# Redesigning a nanobody against a DUF2288 protein

The target is a DUF2288 domain-containing protein from Pseudomonadota.

Target sequence: MADSPEQLRARLEAETGPISWSELERHFARGVVIHVARELDLVEVAARMVEDDKDTMTSWLDTGQVNPATDEQARDWQDRSARFRAVVAAPWVVVQEQ

Starting nanobody, numbered sequentially along its chain: QVQLQESGGGLVQSGGSLRLSCAASRNIILPLEMGWYRQAPGNQRELVASISFMERTDYVDSVKGRFTISRDIAENTVYLQMNSLNPEDTAVYYCKGGWFVRGKTENYWGKGTQVTVSS

All structures and effects on binding here are a prediction model's presumably sensible estimates, and none has been measured.

## Round 1: E55D

The binder's E55, in the CDR2 loop, rests against target P91. Shortening it to aspartate gives a better predicted binder, which becomes the running best. D55 keeps the negative charge but only grazes P91, and binder F53 stops packing against target W92. These contacts do not explain the gain.

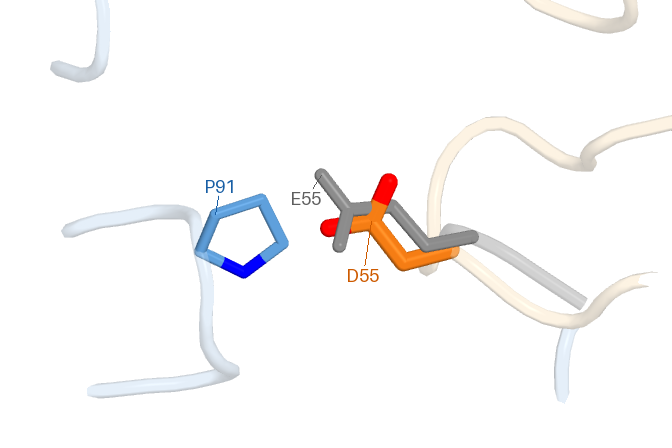
E55D beside target P91, with the old side chain gray, the new one orange and the target's residues blue. The close-ups each come from a single predicted structure, whose polar contacts are dashed; the discussion ignores those that don't recur across predictions.

## Round 2: R56V and F100L

Binder R56 lies against target D52 and hydrogen-bonds to the backbone of target V50, while F100, in CDR3, covers target L61 and P68. The pair of substitutions is predicted to be tolerated, without displacing the running best.

V56 keeps only the D52 contact, and L100 just brushes target L61 and D62. New packing, of binder L32 on target T58 and binder F53 on target W92, may offset the losses.

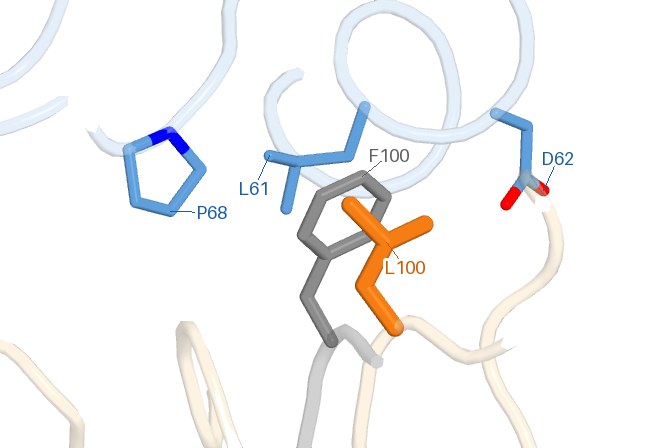
F100L with target L61, D62 and P68.

## Round 3: E33R

This substitution reverses the charge of E33, a CDR1 residue that sits against target K54. The calculation disfavors it. R33 still touches K54, so a likely cause is the placing of a positive charge beside a lysine that had an acidic neighbor.

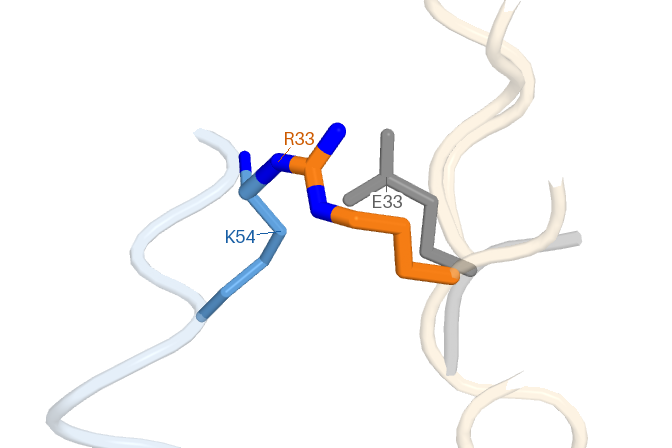
E33R next to target K54.

## Round 4: R56Q and F100Y

Glutamine replaces the binder arginine that meets target V50 and D52, and the ring over target L61 and P68 gains a hydroxyl. By the model, binding is about as likely as before, and the running best stands. Y100 keeps the ring's contacts, while Q56 touches D52 without bonding to V50, suggesting that this bond is dispensable.

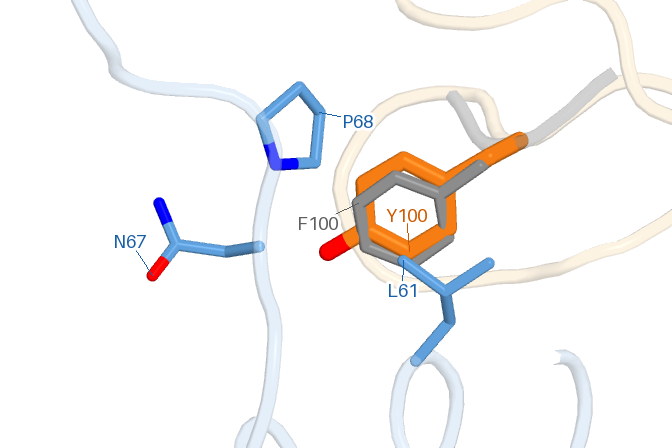
F100Y with target L61, N67 and P68.

## Round 5: D55E and F100Y

Binder D55, scarcely in contact with target P91, returns to glutamate, and tyrosine again replaces F100 over target L61 and P68. The result is level with the running best by the score and is not kept.

E55 regains its packing on P91, Y100 sits much as phenylalanine does, and binder R56 forms a salt bridge with target D52. The contacts leave unclear why undoing round 1 carries no evident cost here.

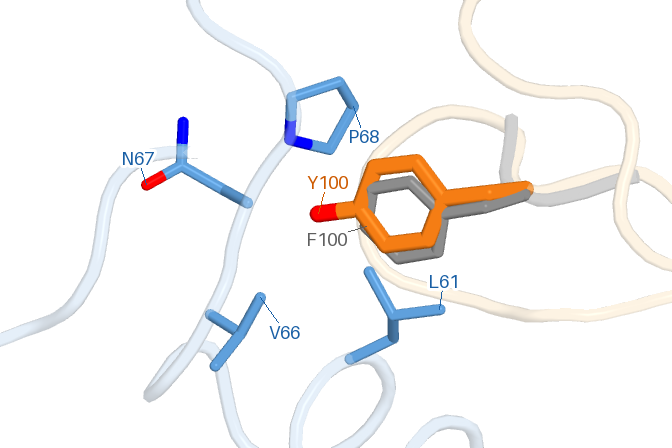
F100Y among target L61, V66, N67 and P68.

## Round 6: E33W and T105R

Binder E33 touches target K54, while T105, in CDR3, lies on target T58 and L61 and hydrogen-bonds to target D62. Replacing both makes a far poorer predicted binder.

R105 forms a salt bridge with D62, but W33 finds no stable contact. Losing the acid beside K54 would fit round 3, although either substitution could be responsible.

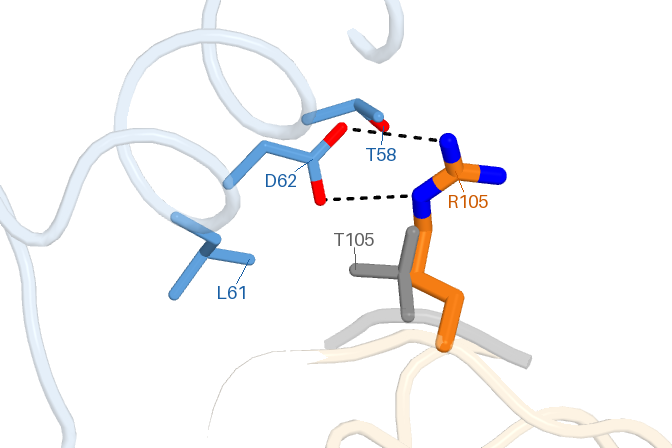
T105R with target T58, L61 and D62.

## Round 7: L32F and T105I

L32, in CDR1, touches target L61, and binder T105 meets target T58, L61 and D62. With both enlarged, the design is inferior by the score.

F32 spreads across target K54, M57 and L61, but I105 keeps only T58. The lost hydrogen bonds to D62 may outweigh the extra packing, or the ring may crowd its own loop, since binder L30 leaves target I34.

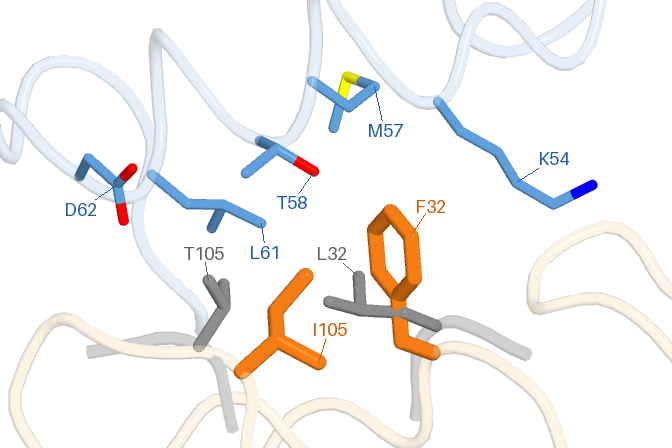
L32F and T105I with target K54, M57, T58, L61 and D62.

## Round 8: L32S

Here the binder leucine on target L61 changes alone, to a small, polar serine. The substitution is predicted to be damaging. S32 only skims target K54, and binder L30, F53 and M54 each lose some packing. Leucine's nonpolar bulk probably both covers the target helix and steadies the surrounding loops.

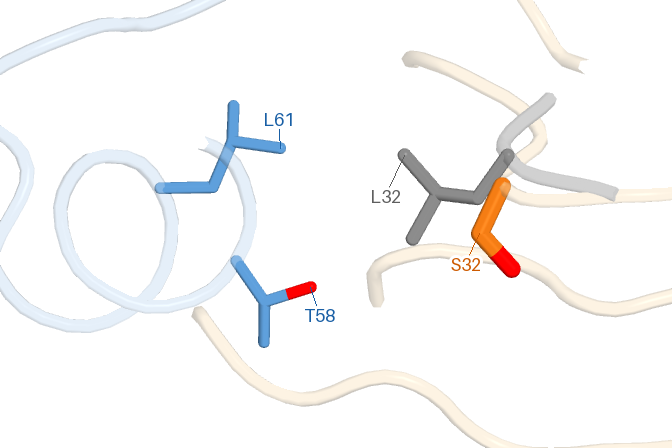
L32S near target T58 and L61.

## Round 9: R56L

Leucine takes the place of binder R56, which contacts target D52 and the backbone of target V50. The model finds this variant less likely to bind.

L56 stays on D52 without the hydrogen bond, but so do valine and glutamine in their tolerated pairs. The difference may lie in wider loosening, as binder M54, I73 and T105 all give up contacts.

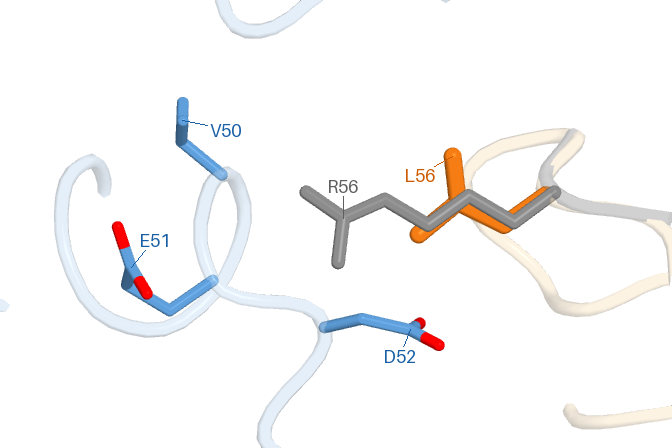
R56L with target V50, E51 and D52.

## Round 10: F100I

The binder's ring on target L61 and P68 becomes a branched isoleucine, and the outcome is a poorer predicted binder. I100 holds L61 but not P68, and binder T105 lifts off target T58 and L61. Similar losses are tolerated in round 2, so the contacts alone do not account for the drop.

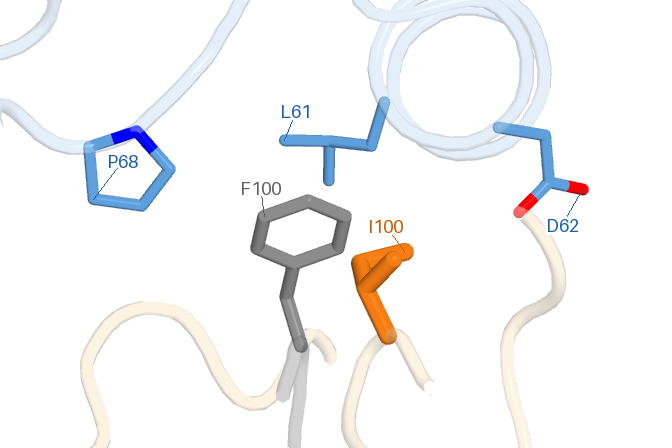
F100I with target L61, D62 and P68.

## Round 11: S52Y and F100Y

S52, in CDR2, hydrogen-bonds to target D52, and binder F100 rests on target L61 and P68. Tyrosine at both positions is strongly disfavored by the calculation.

Y52 loses the hydrogen bond and hardly meets the target, while Y100 extends to target G64 and N67. Because F100Y is tolerated in earlier pairs, suspicion falls on a large ring occupying serine's small space.

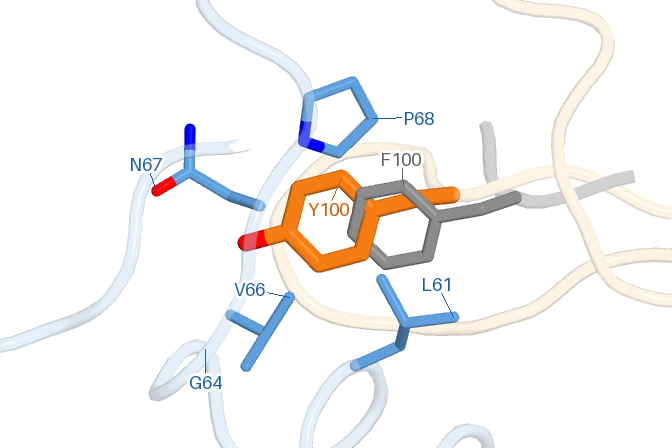
F100Y among target L61, G64, V66, N67 and P68.

## Round 12: E33R and F53L

Binder E33 adjoins target K54, and binder F53 nestles among target M49, D52, K54 and M57, with a backbone hydrogen bond to target W92. Changing the two together is predicted to be damaging.

R33 makes a salt bridge with D52, which loses its bond to binder S52, and L53 contacts only W92. E33R is already unfavorable alone, so the effect of F53L remains uncertain.

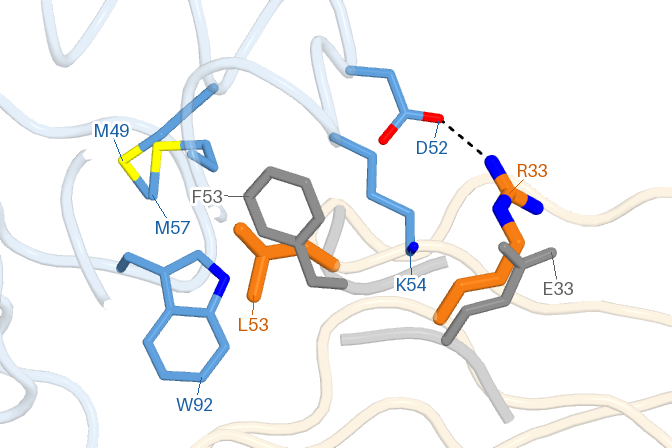
E33R and F53L with target M49, D52, K54, M57 and W92.

## Round 13: F53H and M54L

These CDR2 neighbors share target M49 and D52, with F53 also reaching target K54 and M57, and M54 reaching target A89 and W92. By the model, the variant is far less likely to bind. It cannot be placed reliably on the target, so its contacts are unknown. A polar histidine may suit the methionine-rich patch poorly, but its effect is not isolated.

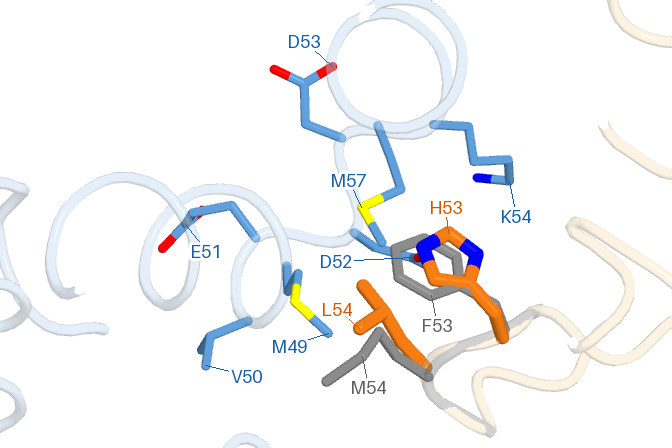
F53H and M54L laid onto the earlier design's pose, with target M49, V50, E51, D52, D53, K54 and M57.

## Round 14: F53W and M54W

The same binder pair, seated around target M49, M57 and W92, now becomes two tryptophans. This design is far inferior by the score. Again no trustworthy binding arrangement emerges, plausibly because two such large rings cannot fit side by side here.

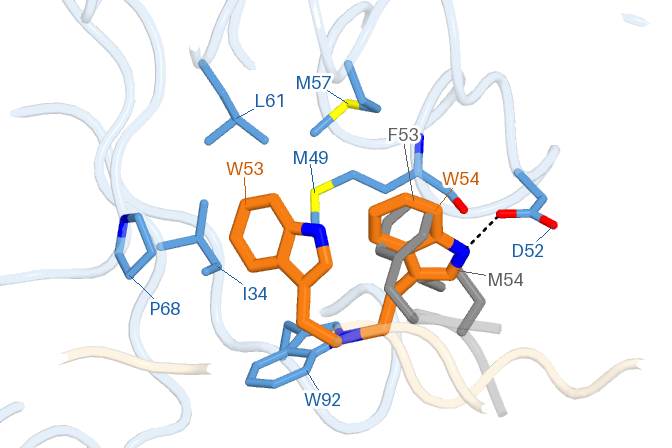
F53W and M54W with target I34, M49, D52, M57, L61, P68 and W92.

## Round 15: F100N and G103R

In CDR3, F100 covers target L61 and P68, while G103 makes only glancing contact with target L61 and D62. The calculation favors the pair, and both substitutions join E55D in the running best.

N100 stays on L61 and hydrogen-bonds to D62. R103 lies along target D62, T63 and G64, bonding to the T63 backbone. These polar contacts may more than repay the loss of P68, though neither substitution can be credited alone.

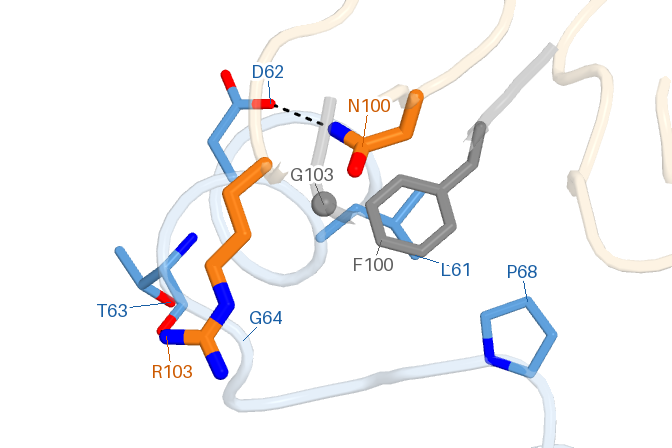
F100N and G103R with target L61, D62, T63, G64 and P68.

## Round 16: L32K

Binder L32, now resting on target T58 and L61, becomes lysine. The result is a much poorer predicted binder. K32 leaves L61 and only grazes target K54 and T58. As with serine, nonpolar packing is lost, and a positive charge near K54 probably adds to the cost.

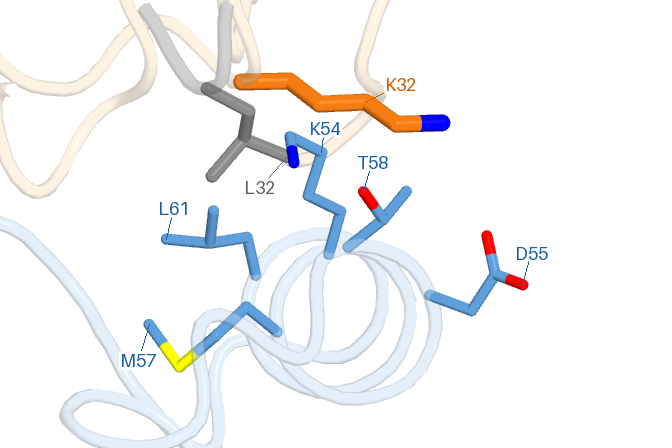
L32K with target K54, D55, M57, T58 and L61.

## Round 17: M54Y

Tyrosine replaces the flexible binder methionine that touches target M49, D52, A89 and W92. This is predicted to be severely damaging. Y54 meets target M49, V50 and A89 but loses D52 and W92, and binder E33 parts from target K54. A bulky, rigid ring seems to disturb how the loops sit.

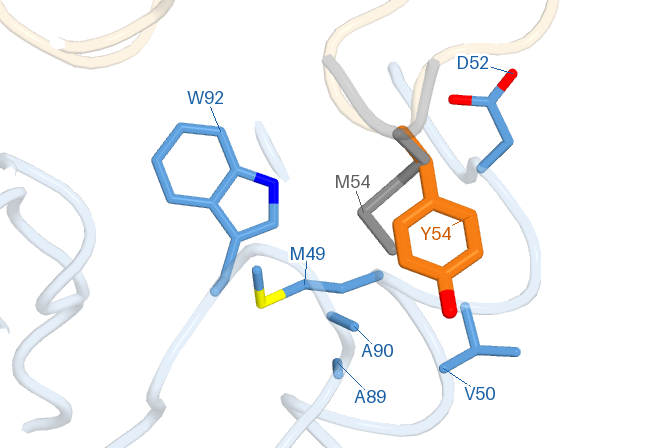
M54Y with target M49, V50, D52, A89, A90 and W92.

## Round 18: P31F and M54S

P31, in CDR1, has no lasting contact with the target, whereas binder M54 lies among target M49, D52, A89 and W92. Together the substitutions are predicted to be advantageous, and both enter the running best.

S54 hydrogen-bonds to D52. F31 makes no steady contact either, yet its loop's contacts shift: binder N27 reaches target G31 and P68, and binder I29 takes over target I34 from L30, which also leaves target L61 and W92. The gain could come from the new bond, from freeing the loop of proline, or from both.

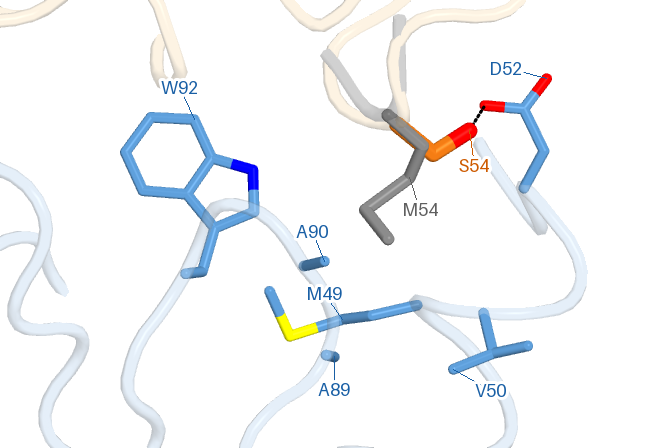
M54S with target M49, V50, D52, A89, A90 and W92.

## The final design: P31F, M54S, E55D, F100N and G103R

The overall best carries the substitutions from rounds 1, 15 and 18. It is a far better predicted binder than the starting nanobody, with a confidently modelled interface.

Final sequence: QVQLQESGGGLVQSGGSLRLSCAASRNIILFLEMGWYRQAPGNQRELVASISFSDRTDYVDSVKGRFTISRDIAENTVYLQMNSLNPEDTAVYYCKGGWNVRRKTENYWGKGTQVTVSS

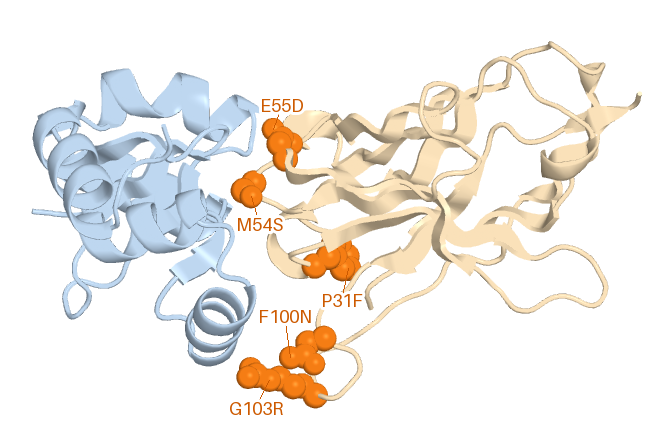
The whole final complex, with the target pale blue, the binder pale orange and side chains that differ from the start as orange spheres.

## What this target wants from a binder

The predictions favor nonpolar packing edged by hydrogen bonds. Binder L32 lies along the target helix from K54 to L61, where a medium-sized nonpolar side chain does best among those tried. Binder F53 covers target M49 and M57, though its ring is only ever replaced alongside another substitution. Binder I29 and framework I73 add nonpolar contacts around target W92.

Target D52 takes hydrogen bonds from the binder's small S52 and S54, and target K54 appears to prefer an acid at binder position 33. Binder N27, A74 and W99, never varied, hydrogen-bond to target G31, R30 and D55, respectively. Binder positions 56 and 100 accept several side chains in combination. The N100 and R103 pair is favored when introduced, although neither is among the final model's main contacts.

The predictions argue against serine or lysine at binder position 32, arginine at 33, and lone changes to leucine at 56 or isoleucine at 100. Above all, they favor leaving CDR2 uncrowded: every variant with a large aromatic ring at binder position 52 or 54 is a far poorer predicted binder.